# Reshaping a minibinder against PilO

This site poses a mixed chemical problem: oily side chains that need covering lie among charged and polar ones, beside strands whose backbones offer hydrogen bonds. A binder has to bury the first kind without stranding the rest. Our target is PilO, a pilus assembly protein of the IncI1 plasmid in Salmonella enterica, and our binder has 67 residues. Nothing here is measured; every structure and outcome is a prediction.

The target sequence: MEKLHNIHVVDHEKVHYVAGLNWQVIETQSARRSRKQAKAEGAEHYLVWRQPDTVLLGMTVLSAFQETRERQAYRSLALHILPLLPKDGYAVIPLSESTLWFVATLGGQLSPLSDIVGSGEQIKKAIDGSGEQIKKAKPSMSLSR

The starting binder: MKAFIIIIKAGDDVTLLDIFLALLLYNYGLEDEPEDSPEYQKLKKRAEELIEYEENNPGGYIFPLDE

Co-folded model of the target and the binder:
Amino acid sequence: MEKLHNIHVVDHEKVHYVAGLNWQVIETQSARRSRKQAKAEGAEHYLVWRQPDTVLLGMTVLSAFQETRERQAYRSLALHILPLLPKDGYAVIPLSESTLWFVATLGGQLSPLSDIVGSGEQIKKAIDGSGEQIKKAKPSMSLSR
Amino acid sequence: MKAFIIIIKAGDDVTLLDIFLALLLYNYGLEDEPEDSPEYQKLKKRAEELIEYEENNPGGYIFPLDE
């Protein structure tokens, strides 16, 4: 799908951890509405992640593994490592020889502008965009002691 | 925002353990710790435990649209 991110899958046991979901901020809404919104973006798979300040719709296209393997599960890799990420920052993680992964947080919450798999140039562009978003939220980071 | 660039030296087959361990080492300031040191091995065991724990917690599952 031309509009959706490239993905990278890290397998562990019977779970496929997917890096590179597309994220949108949404209002609290029904699962049916979320699936309709994801379908309009060209996705075949989705998740809804509730955070203190926002609700995120994650979207991607996966192979048909889930159709043929009842015990196979797909999970967001970004959400899986979220507790180990800095509360306000980002990580660039090499997933393979040619593939980097950018994941960022603000207030301990996943940035919807992150979770991008790509080349160094693509990741640098994504980091610059996320830095702009964090600067706009600077007052929330400066709560004095 | 702090920029954290995590180096994982696992060639083409980066595993979940590689990622968790690299993040833990970074968080504890032990990026250069030798693999055979007690500190490294303790964090490796913790990474393994965290992976098992997180697999048992609900959340982050990706669902097909068709159902």
């Amino acid at each position: 799908m031309e509009k959706l991110h490239n993905i990278h899958v890290v397998d562990h046991e019977k779970v496929h951890y997917v890096a590179g979901l597309n994220w949108q901020v949404i209002e609290t809404q029904s699962a049916r509405r979320s699936r309709k919104q994801a379908k309009a973006e060209g996705a075949e798979h989705y998740l809804v992640w509730r955070q203190p300040d926002t609700v995120l719709l994650g979207m991607t296209v996966l192979s048909a593994f889930q159709e043929t393997r009842e015990r196979q599960a797909y999970r967001s890799l970004a959400l899986h490592i979220l507790p180990l990420l800095p509360k306000d920052g980002y990580a660039v993680i090499p997933l393979s020889e040619s593939t980097l992964w950018f994941v960022a947080t603000l207030g301990g919450q996943l940035s919807p502008l992150s979770d991008i798999v790509g080349s160094g140039e693509q990741i640098k562009k994504a980091i610059d965009g996320s830095g702009e978003q964090i600067k706009k939220a600077k007052p929330s980071m400066s709560l004095s002691r | 925002m702090k920029a954290f660039i995590i180096i994982i030296k696992a060639g083409d087959d980066v595993t979940l353990l590689d990622i968790f361990l690299a993040l833990l080492l970074y968080n504890y300031g032990l990026e250069d710790e030798p693999e055979d040191s007690p500190e490294y091995q303790k964090l490796k065991k913790r990474a393994e435990e965290l992976i098992e724990y997180e697999e048992n917690n609900p959340g982050g599952y990706i669902f097909p649209l068709d159902e």

Each step modifies the best design so far and is compared with it. Swapped residues always belong to the binder, and the partners they touch to the target.

## Gly60Ile/Tyr61Glu

We begin in the binder's tail, where Gly60 pairs its backbone with the target's Ser76, and Tyr61 rests against Ala73 and Arg75. The predicted effect on binding is neutral, so we keep the starting design. Ile60 preserves the pairing and reaches Trp49, Arg75, Leu79 and His80, while Glu61 only grazes the surface. Gains and losses may cancel.

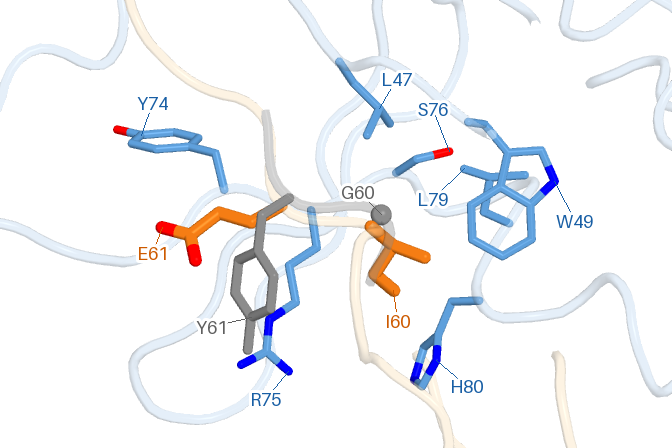
Gly60Ile/Tyr61Glu near the target's Trp49, Arg75 and Ser76, with old side chains gray, new ones orange and target residues blue. Dashes in these pictures mark polar contacts in a single prediction; some don't hold up in repeat predictions, and the text doesn't count them.

## Leu16Glu/Phe63Val

Leu16 lies against the target's His12, Tyr17 and His80; Phe63 meets Tyr46 through both backbone and side chain. In this model, the pair appears to leave the binder worse at binding. Both positions keep their partners, and Glu16 even hydrogen-bonds to His80. Partly burying a charge, or shrinking the cover over Tyr46, could be the cost.

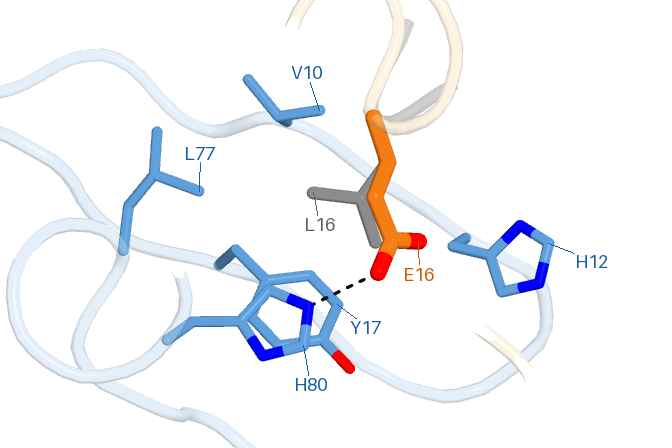
Leu16Glu with the target's His12, Tyr17 and His80.

## Phe4Glu/Gly59Ile

Phe4 touches the target's Pro86 and Tyr90 and pairs with the backbone of Tyr90 and Val92. Gly59 makes a backbone hydrogen bond to Arg75. These swaps seem to enhance predicted affinity, and we carry both forward. Ile59 keeps that bond and adds contact with Trp49. Glu4 hardly reaches the target, but the binder's Ala3 takes over the pairing. The added nonpolar contact or the shifted pairing could be responsible.

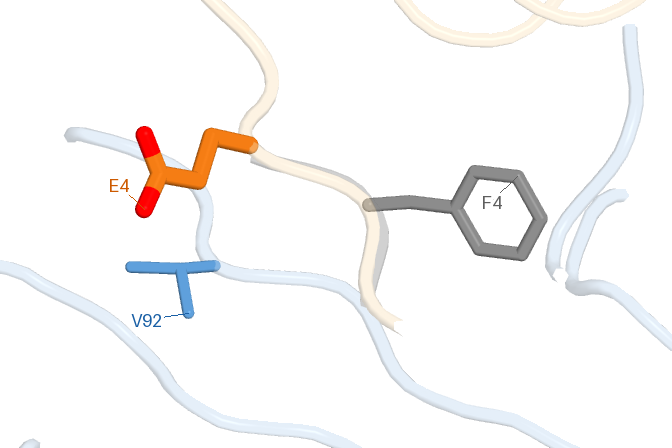
Phe4Glu near the target's Val92, with the old binder laid onto the new pose.

## Tyr61Asp/Ile62Leu

Tyr61 leans on the target's Arg75, while Ile62 fills a pocket lined by Val18, Leu21, His45, Tyr46, Leu47, Tyr74 and Arg75. The computed effect is neutral, and neither swap is kept. Asp61 forms a salt bridge with Arg75, and Leu62 fills the same pocket, also reaching Thr60. The bridge may gain little because both charges already interact well with water.

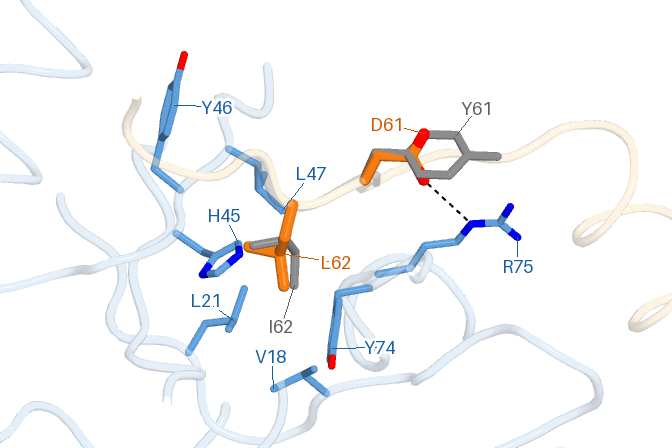
Tyr61Asp/Ile62Leu among the target's Val18, Leu21, Leu47 and Arg75.

## Glu54Tyr/Glu67Gln

Glu54 sits against the target's His80, its backbone bonded to Arg75; Glu67 just brushes Arg35. In this model, the binder comes out better at binding, and both swaps stay. Tyr54 retains those contacts and adds a hydrogen bond to the His80 backbone, while the binder's Leu24 and Leu50 now reach Leu84. Gln67 has no steady partner, so I suspect the tyrosine, though the swaps are not separated.

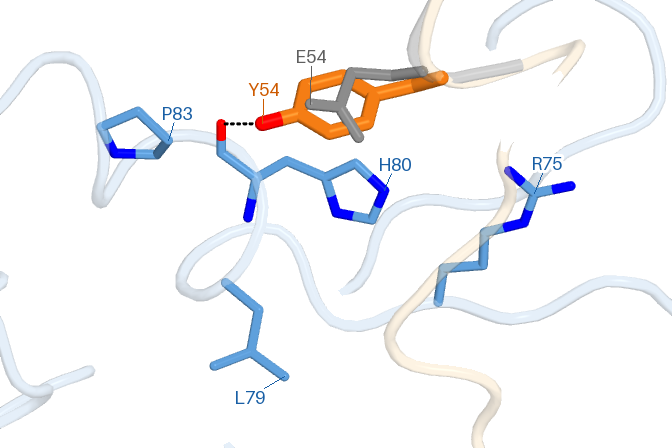
Glu54Tyr beside the target's Arg75, Leu79 and His80.

## Glu55Val/Pro58Gln/Ile62Leu

Glu55 skims the target's His12 and Arg75, Pro58 skims Arg75, and Ile62 occupies its pocket. Together the swaps seem to diminish predicted affinity. Val55 gains a backbone bond to Arg75, Gln58 stays peripheral, and Leu62 still fills the pocket. Since leucine was tolerated earlier, the other swaps may be unsettling the helix end and the loop beyond it.

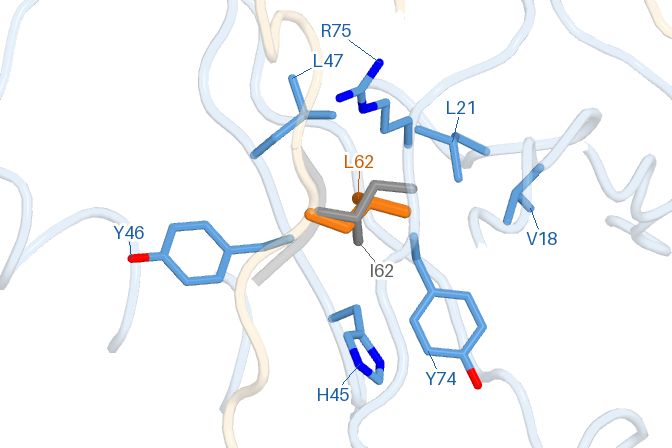
Ile62Leu among the target's Val18, Leu21, Leu47 and Tyr74.

## Leu16Ile/Tyr54Asp

Leu16 now touches the target's His12 and Tyr17, and Tyr54 lies against His80. The predicted effect is detrimental. Ile16 trades His12 for Val10. Asp54 still touches and hydrogen-bonds to His80, but loses the bond to its backbone. Giving up a broad ring for a small charged group is one plausible cause.

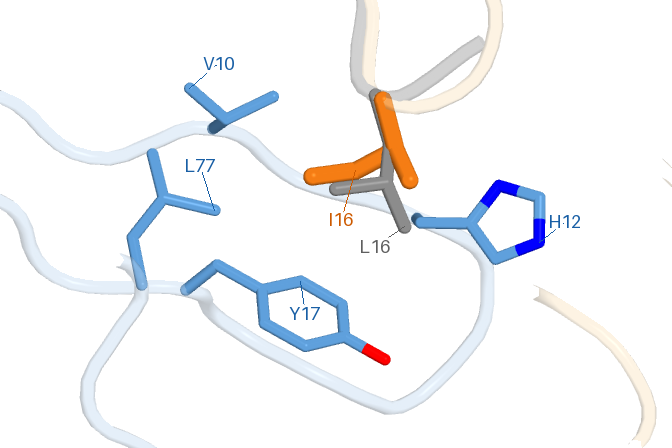
Leu16Ile near the target's Val10, His12 and Tyr17.

## Leu50Arg/Gly60Asp

Leu50 contacts the target's Leu84, and Gly60 pairs with Ser76. In this model, the binder appears no better or worse at binding, so we move on without them. Arg50 still reaches Leu84, presumably with its hydrocarbon stem. Asp60 bonds to the Ser76 backbone and touches Leu47, Arg75 and Leu79. Position 60 seems to have room for quite different side chains.

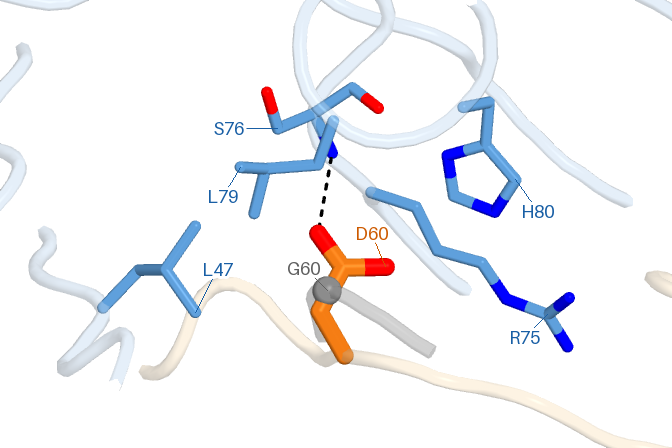
Gly60Asp with the target's Leu47, Arg75, Ser76 and Leu79.

## Ile6Thr/Glu55His

Ile6 pairs its backbone with the target's Val92, while Glu55 sits at the fringe near His12 and Arg75. The swaps seem to leave predicted affinity intact, and are set aside. Thr6 loses steady contact, and His55 merely grazes Glu13. The binder's Met1 and Ala3 pick up backbone bonds along the same target stretch, which may compensate.

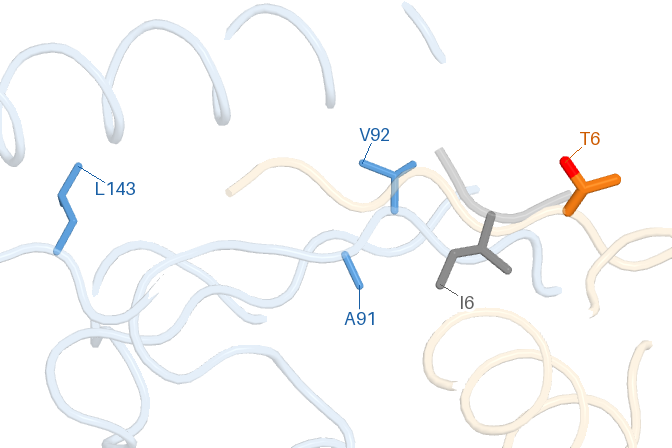
Ile6Thr near the target's Ala91 and Val92.

## Glu4Arg/Tyr61Phe

Glu4 lightly touches the target's Tyr90, Ala91 and Val92, and Tyr61 rests on Arg75. The computed effect is neutral, and we keep neither. Arg4 settles against Pro86 and Tyr90, and Phe61 stays on Arg75. Apparently neither the sign of the charge at 4 nor the hydroxyl at 61 matters much.

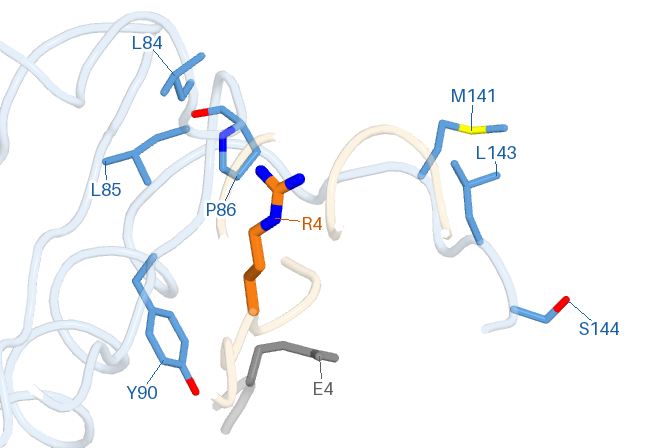
Arg replacing Glu in Glu4Arg, beside the target's Pro86 and Tyr90.

## Ala10Asn/Phe63Trp

Ala10 just reaches the target's Pro94, and Phe63 covers Tyr46. The model finds the binder about equally good at binding, so the best design so far stands. Asn10 has no stable partner, while Trp63 keeps both the backbone pairing and the contact with Tyr46. The larger ring finds nothing new, which may be why it adds nothing.

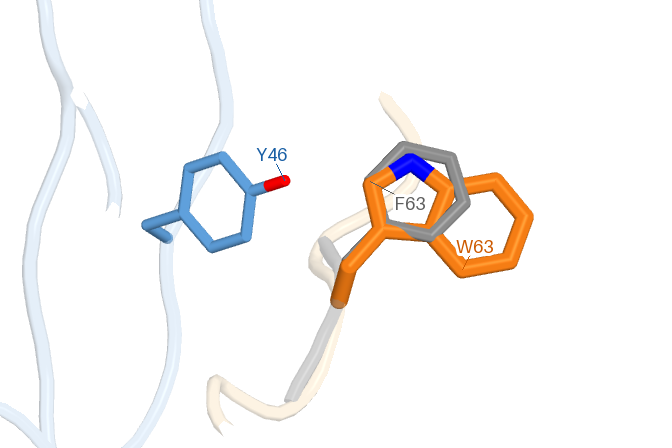
Phe63Trp against the target's Tyr46.

## Val14Tyr/Ile19Trp

Val14 touches the target's Leu95, and Ile19 touches Ile93. These swaps seem to diminish predicted affinity. Trp19 spreads across Val10, Ile93, Leu95 and Trp101, but Tyr14 loses Leu95 and only brushes Val10. Two bulky rings may crowd this patch, despite the tryptophan's extra contacts.

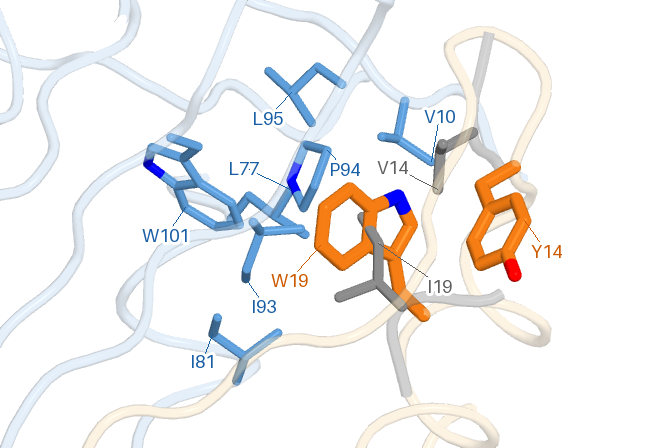
Val14Tyr/Ile19Trp near the target's Val10, Ile93, Leu95 and Trp101.

## Tyr54Leu/Pro58Tyr/Leu65Lys

Tyr54 lies on the target's His80, and Pro58 skims Arg75. Leu65 nestles among Arg35, Ala38, Lys39, Glu44 and Tyr46, pairing its backbone with Glu44. The predicted effect is strongly detrimental. Leu54 loses the bond to the His80 backbone, and Tyr58 remains marginal. Lys65 forms a salt bridge with Glu44 but abandons the niche and the backbone pairing. That lost anchor is my leading suspect among the three.

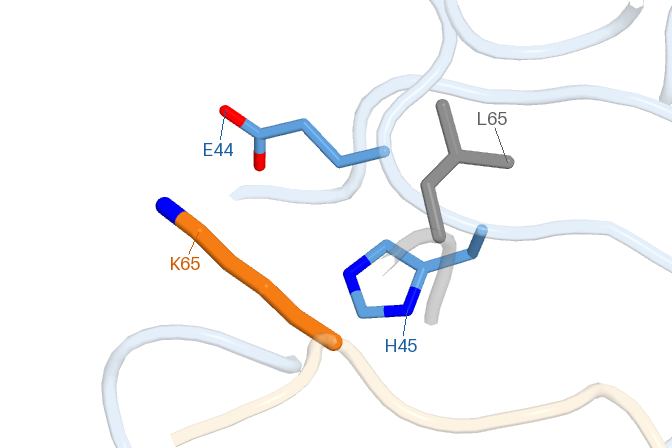
Leu65Lys near the target's Glu44 and His45, with the old binder laid onto the new pose.

## Val14Pro/Leu16Ile/Tyr61Glu

Val14 contacts the target's Leu95, Leu16 contacts His12 and Tyr17, and Tyr61 contacts Arg75. In this model, the trio leaves the binder better at binding, and all three are adopted. Pro14 and Ile16 keep the same partners, and Glu61 makes only glancing contact. The binder's Ile6 and Ile8 gain backbone bonds with Tyr90 and Val92, although Tyr54 loses its bond to the His80 backbone. Perhaps proline stiffens the loop and helps seat the strand. Ile16 also suggests that Asp54 was the earlier liability.

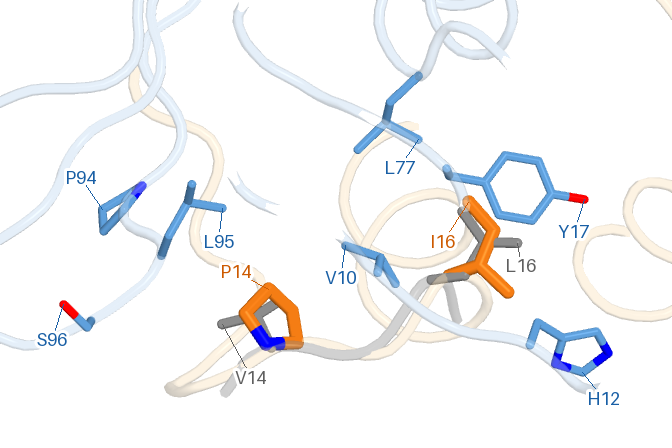
Val14Pro/Leu16Ile near the target's His12, Tyr17 and Leu95.

## Ile8Lys/Phe63Pro

Ile8 pairs with the target's Val92 and touches Ile93; Phe63 pairs with and covers Tyr46. The swaps seem to weaken predicted affinity, and the binder shifts position. Lys8 loses steady contact, and Pro63 only grazes His45 and Tyr46. Proline has no backbone NH to donate, and lysine suits an oily neighbor poorly, so both could contribute.

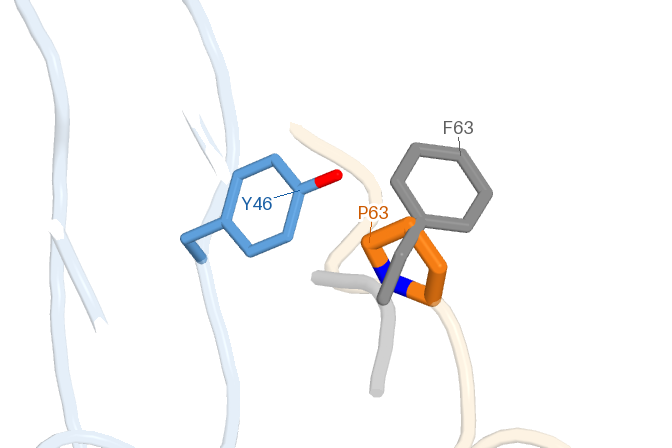
Phe63Pro beside the target's Tyr46.

## Lys2Ser/Asp12Leu/Pro64Val

Lys2 has no steady partner, Asp12 sits near the target's like-charged Glu97, and Pro64 touches Phe65. The computed effect is neutral, and none is retained. Ser2 brushes Asp88, Leu12 contacts Ser96 and Glu97, and Val64 moves to His45. Removing the repulsion brings no evident gain, perhaps because water already screens it.

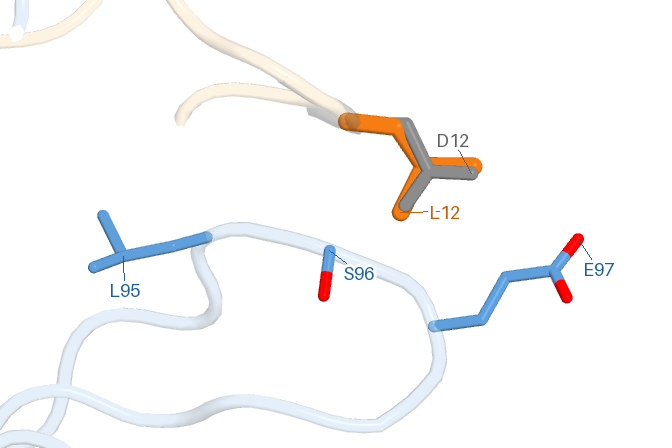
Asp12Leu near the target's Ser96 and Glu97.

## Ile5Val/Ile62Ala

Ile5 rests on the target's Tyr90, and Ile62 fills its pocket. In this model, the binder appears far worse at binding. Val5 still touches Tyr90. Ala62 keeps the backbone pairing with Tyr74 and the contact with Leu47, but loses Val18, Leu21, His45 and Arg75. An underfilled hydrophobic pocket is the likely explanation, consistent with leucine being tolerated there.

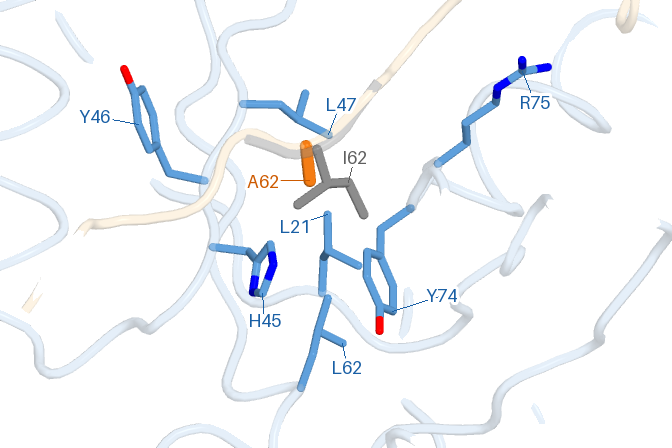
Ile62Ala among the target's Leu21, His45, Leu47 and Tyr74.

## Ala3Lys/Pro64Gln

Ala3 touches the target's Tyr90, and Pro64 touches Phe65. The swaps seem to leave predicted affinity intact, and we keep neither. Lys3 only skims Leu106, and Gln64 turns to His45, as valine did. Both positions appear to be forgiving.

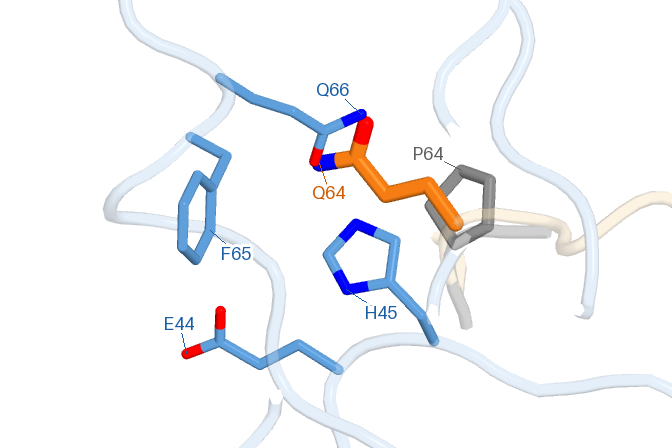
Pro64Gln near the target's His45 and Phe65.

## What the predictions favor

The overall best design carries Phe4Glu/Val14Pro/Leu16Ile/Glu54Tyr/Gly59Ile/Tyr61Glu/Glu67Gln. It is predicted to bind far better than the start, with a confidently modelled interface.

Its sequence: MKAEIIIIKAGDDPTILDIFLALLLYNYGLEDEPEDSPEYQKLKKRAEELIEYYENNPIGEIFPLDQ

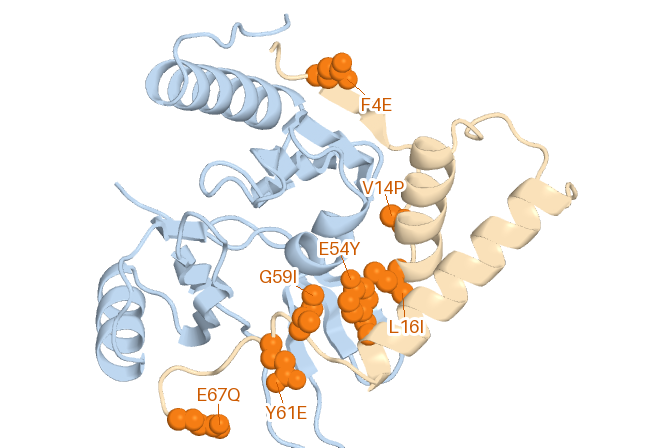
The final complex, with the target pale blue, the binder pale orange and side chains that differ from the start as orange spheres.

The predictions favor backbone pairing at both ends of the binder: its first strand along the target's Tyr90 and Val92, and its tail along Ser76, Tyr74, Tyr46 and Glu44. In that tail, they favor isoleucine or leucine at 62, an aromatic ring at 63 and leucine at 65.

Elsewhere on the binder, they favor tyrosine at 54 against the target's His80, isoleucine at 8 and 59, and compact nonpolar residues at 14, 16 and 19. The binder's Phe20 and Leu23 cover the target's Ile81 and Leu84, though neither is varied here. Binder positions 4, 60, 61 and 64 accept varied chemistry.

Because the swaps come in groups, the warnings are inferences: avoid shrinking 62, placing proline at 63, crowding 14 and 19, or putting charges at 8, 16 and 65. In these predictions, a new salt bridge is a poor trade for a filled pocket and a paired backbone.